Client: The target is ribonuclease H from Bacillales, with this sequence: MLEIYIDGATLGENGKSAASFIAKNKHVCIEGYTYIGEASNHEAEFHALLFALTTLKDNYQSEILSIRSDSQIVVDTVEKAYTKNSTFLKYYDAIKELMGYFPHVFIKWIPDKENKRADALARKGLLTETTVIQSCS

The starting design is a 76-residue minibinder: MDDDYREIYRYLSANFDEILDRLAELNGVRFSAADRAYLRSRLDRAADDESAFEDFASDELQEYIRKLKREQAAAA

Co-folded model of the target and the binder:
């Protein structure tokens, strides 16, 4: 099982955006950030989930995932398997495909004060405009 | 005392054969009746022990699957 924290960051309303994840258990700690270009902050939050699942599917397909997000829209969309927003639905369709690479994926909401490290990583993606995946420091 | 671990444990306990079926497909392994009984007994031991559940979910299950991959690849 992996415990995962995800976050998105956006400059202004629809400016430069980035996404991050932290995936950890007793034996493993992997973190990453990626620059995603111009997006809304809601889209950046969906991208964070896509980024985590895409990164983990190749080497961690045996792991049950326990994902934490401070985005109520992401958590609600994934739990309900539904959204009225056509843009968010496209993100959800991709997320649903990626979740099929794992035996099961749990998701829950957490307050932003409990997600500060993932926030800091997403902002590093904004500053660097790069993609980095590394062992946790 | 993490409520997340209790919720995950309950789901795994209730759906364990389905989880093993998915793990078998994803990893290209087969779980015998003996494998399933053994892994179930290890999960059940963790029912009220967060440390034992973490050891099972993060270590024992993954190590067991790696063992089966080696054994079944050698038999092919």
């Amino acid at each position: 099982m992996l415990e995962i924290y995800i976050d998105g960051a956006t400059l202004g309303e629809n400016g430069k955006s980035a996404a991050s994840f932290i995936a950890k258990n007793k034996h493993v700690c992997i973190e990453g950030y990626t620059y995603i270009g111009e997006a809304s902050n809601h889209e950046a939050e969906f991208h964070a989930l896509l980024f985590a699942l895409t990164t983990l599917k190749d080497n961690y397909q045996s792991e049950i995932l326990s994902i934490r997000s401070d985005s109520q829209i992401v958590v609600d969309t994934v739990e309900k398997a539904y959204t009225k927003n056509s843009t968010f639905l496209k993100y959800y369709d991709a997320i649903k495909e990626l979740m099929g690479y794992f035996p099961h994926v749990f998701i829950k909401w957490i307050p932003d004060k409990e997600n500060k490290r993932a926030d800091a990583l997403a902002r590093k993606g904004l500053l660097t405009e790069t993609t980095v995946i590394q062992s946790c420091s | 005392m993490d409520d997340d671990y209790r919720e995950i444990y309950r789901y795994l306990s209730a759906n364990f054969d389905e989880i093993l079926d998915r793990l078998a497909e994803l990893n290209g392994v087969r779980f015998s009746a003996a494998d399933r009984a053994y892994l179930r007994s290890r999960l059940d031991r963790a029912a009220d022990d967060e440390s034992a559940f973490e050891d099972f979910a993060s270590d024992e299950l993954q190590e067991y699957i790696r063992k089966l991959k080696r054994e079944q690849a050698a038999a092919a």

All structures and binding outcomes here are computed, and none has been tested by experiment. What does the binder mutation D55E do?

Consultant: Predicted affinity is essentially unchanged. In the binder's third helix, D55 forms a salt bridge with the target's K26, and the longer glutamate does the same. Either acid seems to serve, and the starting design remains the current lead.

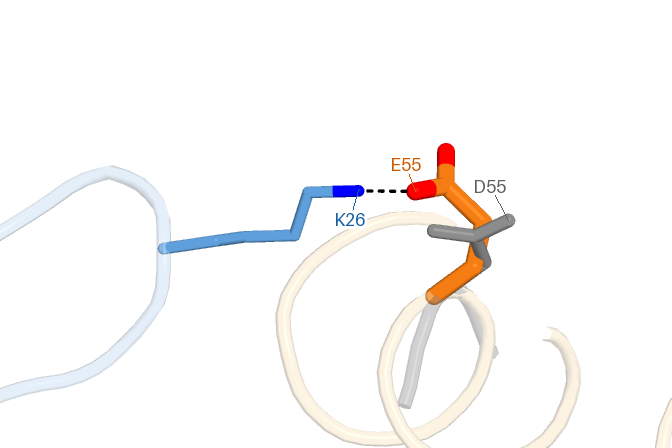
D55E beside target K26, with the old side chain in gray, the new one in orange and the target residue in blue. Dashes in these pictures mark polar contacts in a single prediction; a bond that most other predictions lack is treated as absent in the text.

Client: What about R22E+Q62R?

Consultant: That candidate is far less likely to bind, by the model. In the current lead, R22 of the first helix rests on target P103, while Q62 of the third lies against target S62 and E63 and hydrogen-bonds to the S62 backbone. The mutant cannot be placed reliably on the target. Both mutations alter charge, but neither can be blamed alone.

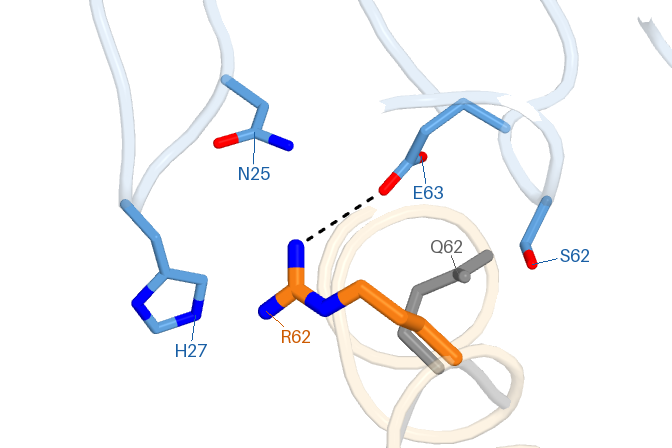
Q62R with target residues N25, H27, S62 and E63.

Client: How does E54F fare?

Consultant: The calculation has no real preference, so it is not kept. E54, in the binder's third helix, only grazes target K26, whereas the phenylalanine ring lies against target M1, E3 and K26. The added contact brings no evident advantage.

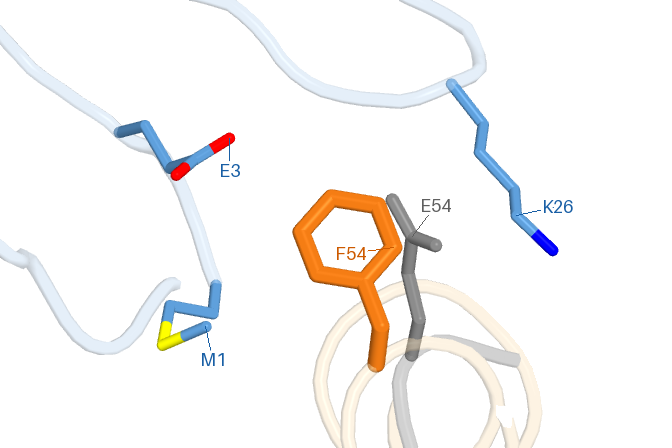
E54F with target residues M1, E3 and K26.

Client: And L23V, in the first helix?

Consultant: The modelled interaction is about as strong as before. Leucine touches target S62 and P103, and the smaller valine retains only P103. Target S62 also loses a hydrogen bond from binder N27 and gains one from binder Q62, which may be an even trade. The current lead keeps L23.

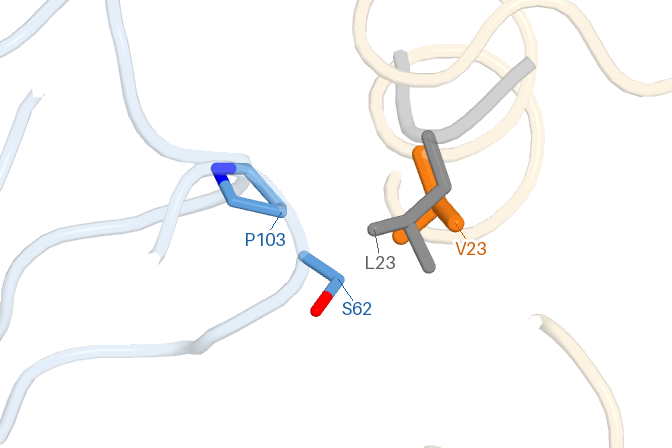
L23V with target residues S62 and P103.

Client: What happens with R22F+D55Y?

Consultant: The pair is expected to reduce affinity and is set aside. Aromatic rings replace the arginine lying on target P103 and the aspartate paired with target K26. No dependable bound arrangement emerges, so the new contacts are unknown. Tyrosine cannot supply the salt bridge, but the cost could come from either mutation.

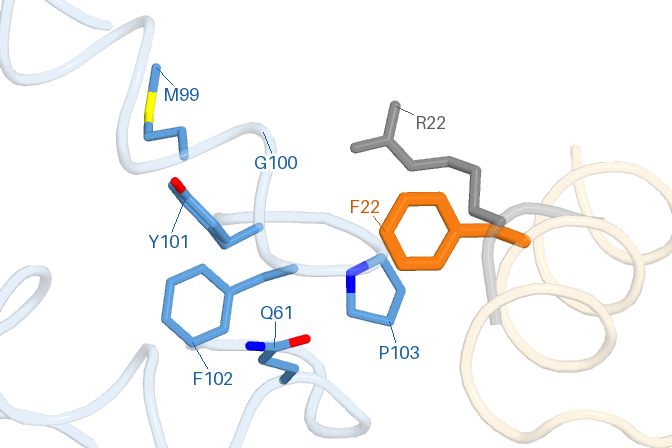
R22F with target residues Q61, M99, G100, Y101, F102 and P103.

Client: Suppose the candidate is I8K+E54F?

Consultant: It is about as likely to bind, by the model, and the starting design stays. In the binder's first helix, I8 sits against target M1 and F106. Lysine preserves both contacts, presumably through its hydrocarbon stem, and adds a hydrogen bond to target S66, but brings its positive charge near target R68. Binder F54 touches only target M1 here. Gains and penalties may cancel.

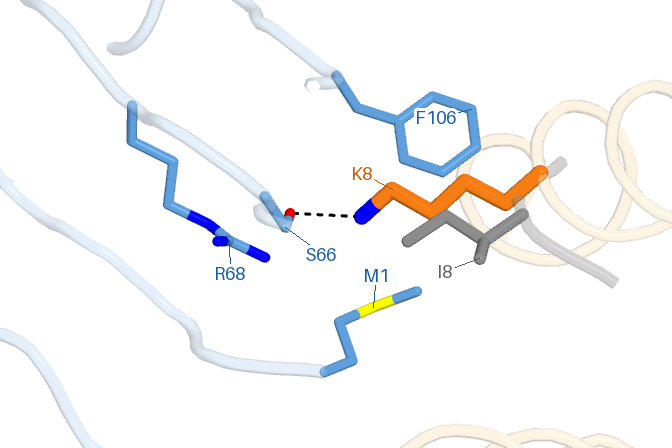
I8K with target residues M1, S66, R68 and F106.

Client: What does R22K+S58D do?

Consultant: Predicted affinity is higher, and this candidate becomes the current lead. Binder K22 keeps the arginine's contact with target P103 and adds a hydrogen bond to the backbone of target G100. In the third helix, S58 touches target N25, while D58 also reaches target K26, whose positive charge plausibly suits an acid. This comparison alone cannot divide the credit.

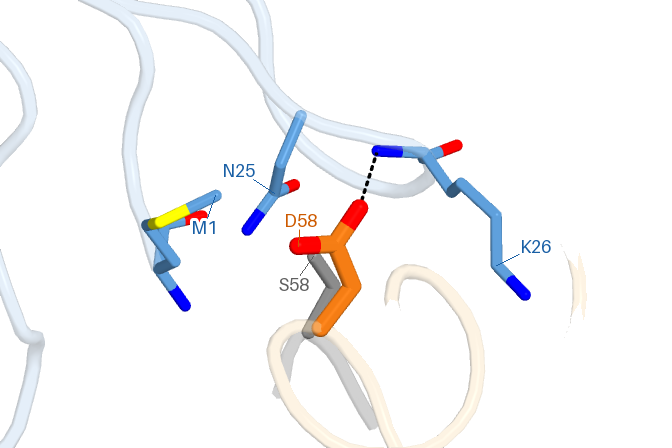
S58D with target residues M1, N25 and K26.

Client: From there, what about F53I+D59N?

Consultant: The calculation strongly disfavors it, so neither mutation is kept. In the current lead's third helix, F53 lies on target M1, and D59 makes a salt bridge with target K26 and a hydrogen bond with target H27. The mutant has no trustworthy placement. Losing the ring, the negative charge or both could be responsible.

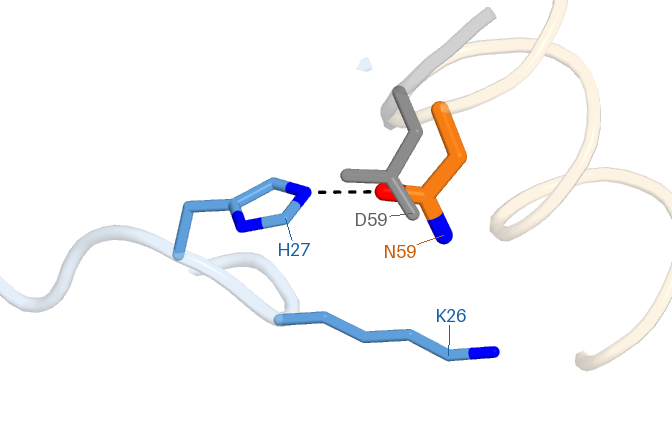
D59N with target residues K26 and H27.

Client: And E60D?

Consultant: The modelled interaction gets much stronger, and E60D joins the current lead. The contacts do not explain why. Neither acid at this third-helix position touches the target consistently, and the only change elsewhere is a lost hydrogen bond between binder Y11 and target H104.

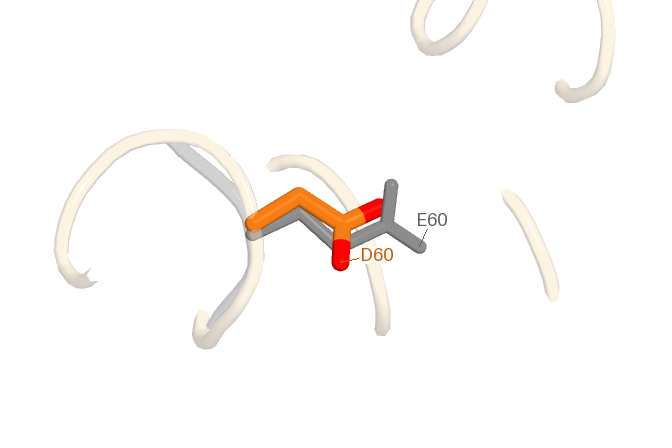
E60D, with no target residue near enough to be drawn.

Client: How does L12I compare?

Consultant: Predicted affinity is lower, so L12 stays. This first-helix leucine touches target I64, and isoleucine reaches target F106 as well. However, binder D4 loses its salt bridge to target R68, and binder I19 loses contact with target P103 and H104. Those losses along the helix may outweigh the local gain in this background.

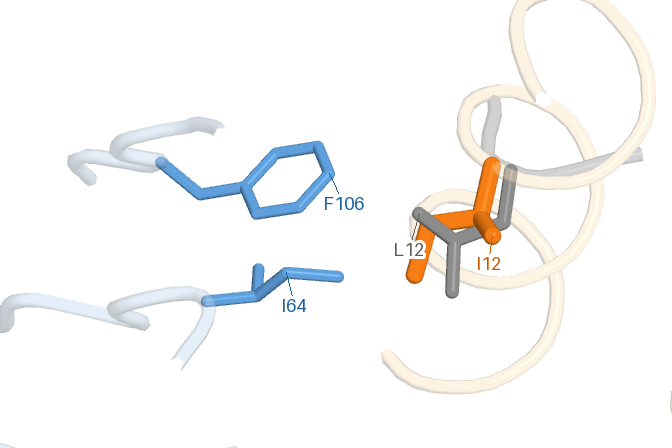
L12I with target residues I64 and F106.

Client: What about L23I?

Consultant: It is expected to enhance affinity and is carried forward. Isoleucine keeps leucine's contact with target P103 and gives up target S62, whose hydrogen bond passes from binder N27 to binder Q62. Valine does that too, without benefit, but here N27 also hydrogen-bonds to the backbone of target Q61. That bond may be the difference, although the two mutations sit in different backgrounds.

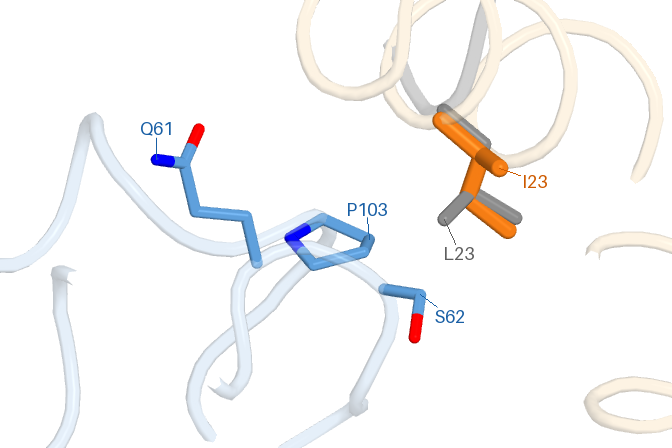
L23I with target residues Q61, S62 and P103.

Client: What is the prediction for K22I+D59H?

Consultant: By the model, this candidate is much less likely to bind, and it is dropped. Binder I22 still touches target P103 but cannot make lysine's hydrogen bond to the target's G100 backbone. Binder H59 rests against target H27, without aspartate's hydrogen bond to it or its salt bridge to target K26. Losing polar interactions on both helices probably matters, in unknown proportions.

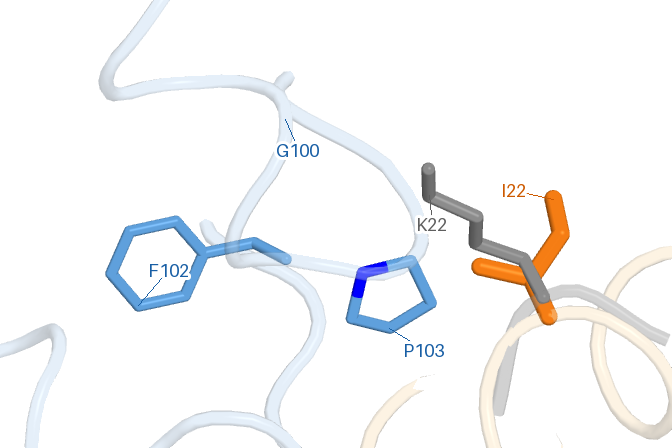
K22I with target residues G100, F102 and P103.

Client: And L26F?

Consultant: Predicted affinity is far lower, so the current lead keeps L26. Both side chains at this first-helix position touch target Y101, F102 and P103. With the ring, though, binder N27 loses its hydrogen bond to the target's Q61 backbone, and binder N27 and I65 both lose contact with target S62. The extra bulk may displace these neighbors, and new salt bridges from binder D2 to target R68 and K108 apparently do not compensate.

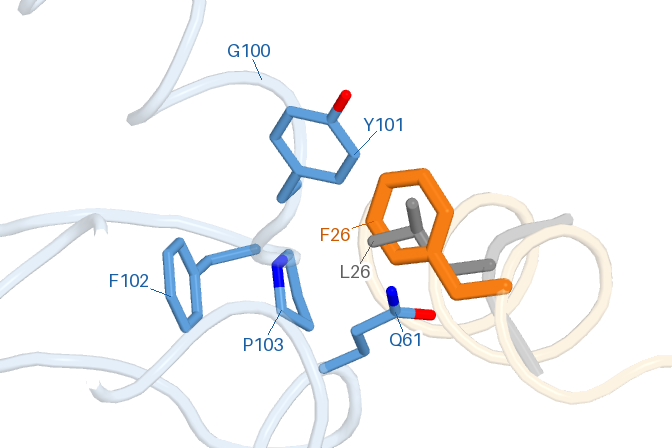
L26F with target residues Q61, G100, Y101, F102 and P103.

Client: What if K22R restores the original arginine?

Consultant: Affinity is expected to stay about the same, and K22 remains. Here arginine matches lysine, touching target P103 and hydrogen-bonding to the target's G100 backbone. This suggests that S58D supplies the benefit of R22K+S58D, with the caveat that the binder now carries other changes.

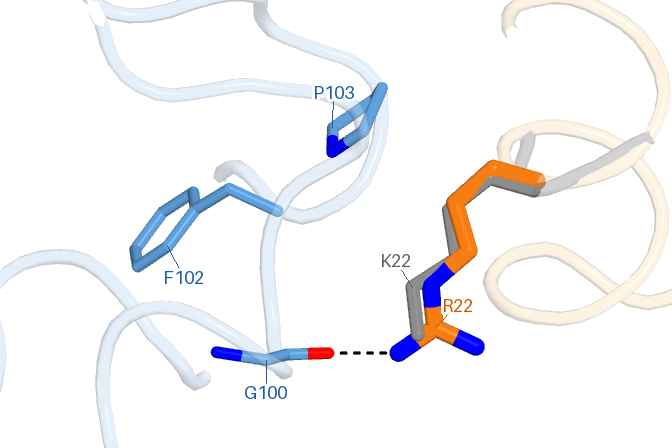
K22R with target residues G100, F102 and P103.

Client: How does D4E fare?

Consultant: It is neither favored nor disfavored by the calculation, so D4 stays. Near the start of the binder's first helix, either acid forms salt bridges with target R68 and K108. Glutamate adds a hydrogen bond to target S66, but the shared charge seems to matter more than the extra reach.

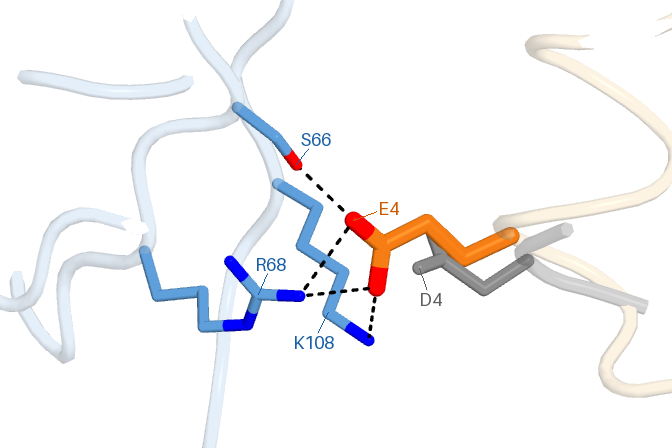
D4E with target residues S66, R68 and K108.

Client: What does Y11Q do?

Consultant: The modelled interaction gets much weaker, and the mutation is discarded. Y11, in the binder's first helix, spans target H104 and F106, whereas glutamine touches only F106. Binder L12 also loses its contact with target I64, though binder I19 picks one up. A broad aromatic face probably covers the two target rings in a way a flexible amide cannot.

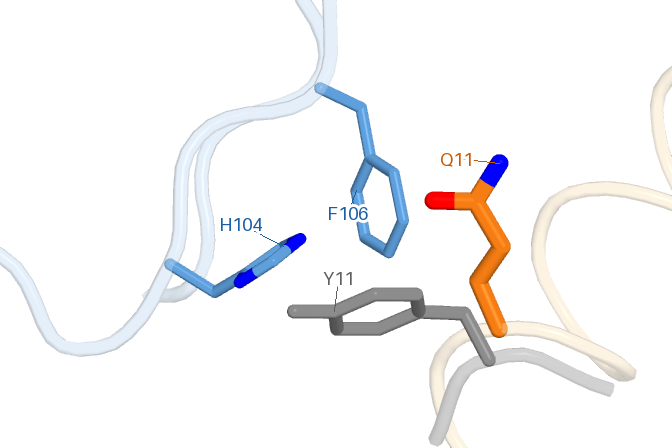
Y11Q with target residues H104 and F106.

Client: And A57L, in the third helix?

Consultant: The calculation favors it, making this candidate the current lead. Binder A57 shares a backbone-to-backbone hydrogen bond with target M1. Leucine instead nestles against that methionine, and binder D58 now hydrogen-bonds to its backbone. Binder Y5 also gains contact with target M1 as binder F53 loses it. A larger nonpolar side chain plausibly suits the greasy methionine.

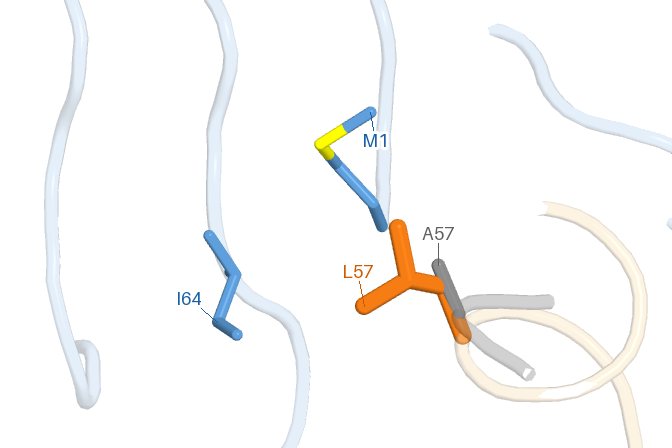
A57L with target residues M1 and I64.

Client: What about D55P+D59Y?

Consultant: That pair is expected to reduce affinity sharply and is not adopted. Both binder aspartates form salt bridges with target K26. Proline makes no lasting target contact, and tyrosine leans on target H27 without aspartate's hydrogen bond. Binder D58 also loses touch with target N25 and K26. Stripping acids from around the lysine is a likely cause, and proline may distort the third helix too, but the effects cannot be separated.

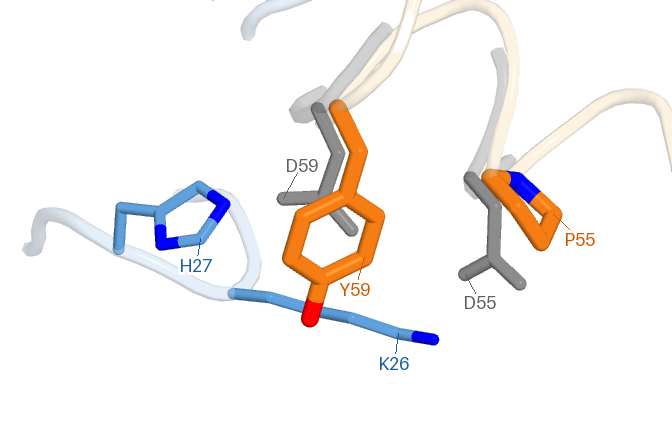
D55P+D59Y with target residues K26 and H27.

Client: How does L12I behave in the current lead?

Consultant: Predicted affinity hardly moves, and L12 is retained. Leucine now touches both target I64 and F106, and isoleucine does the same, with no contacts lost elsewhere. Its earlier penalty therefore seems to depend on the surrounding sequence.

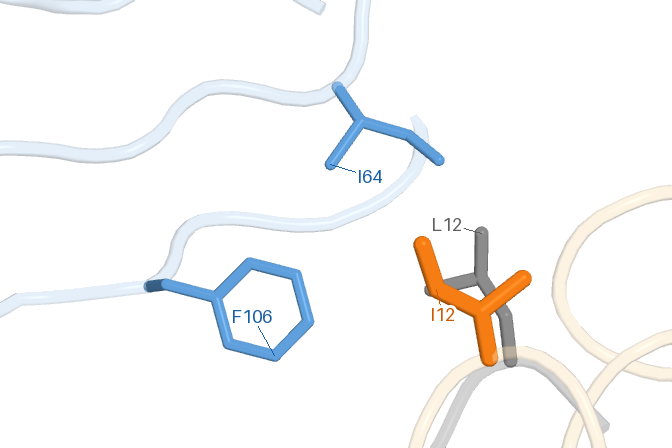
L12I with target residues I64 and F106.

Client: Which design comes out best overall?

Consultant: The current lead, carrying R22K+L23I+A57L+S58D+E60D, has far higher predicted affinity than the start. Its sequence is: MDDDYREIYRYLSANFDEILDKIAELNGVRFSAADRAYLRSRLDRAADDESAFEDFLDDDLQEYIRKLKREQAAAA

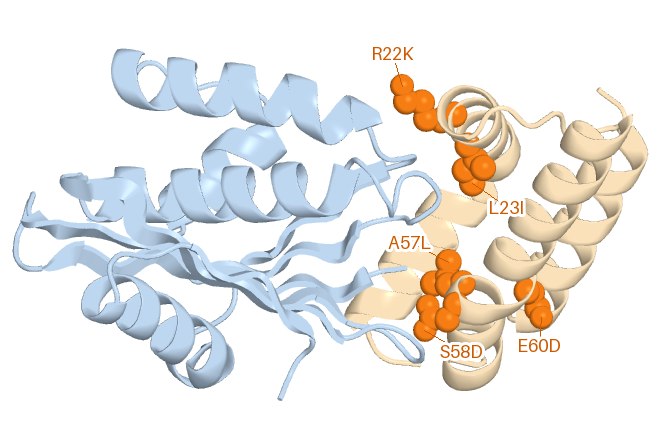
The whole final complex, with the target in pale blue, the binder in pale orange and side chains that differ from the start as orange spheres.

Client: What does this target want from a binder?

Consultant: The predictions favor a largely nonpolar face on the binder's first helix. I8, Y11, L12, I19, I23 and L26 cover the target's M1, I64, Y101 through H104, and F106. Shape matters: tyrosine is strongly preferred to glutamine at 11, and leucine to phenylalanine at 26, while isoleucine improves on leucine at 23. Around that face, the favored designs have an acid at 4 for target K108, lysine or arginine at 22 for the target's G100 backbone, and the amides N27 and Q62 for hydrogen bonds to target Q61 and S62.

On the binder's third helix, the predictions favor leucine at 57 against target M1, and acids at 55, 58 and 59 facing the target loop of N25, K26 and H27. They also strongly favor aspartate at 60, for no reason visible in the contacts.

They argue against removing the positive charge at binder position 22 or the negative charge at 59, and against proline or tyrosine at 55, though all that evidence comes from paired mutations. Added contacts alone, as with E54F and D4E, do not ensure higher predicted affinity.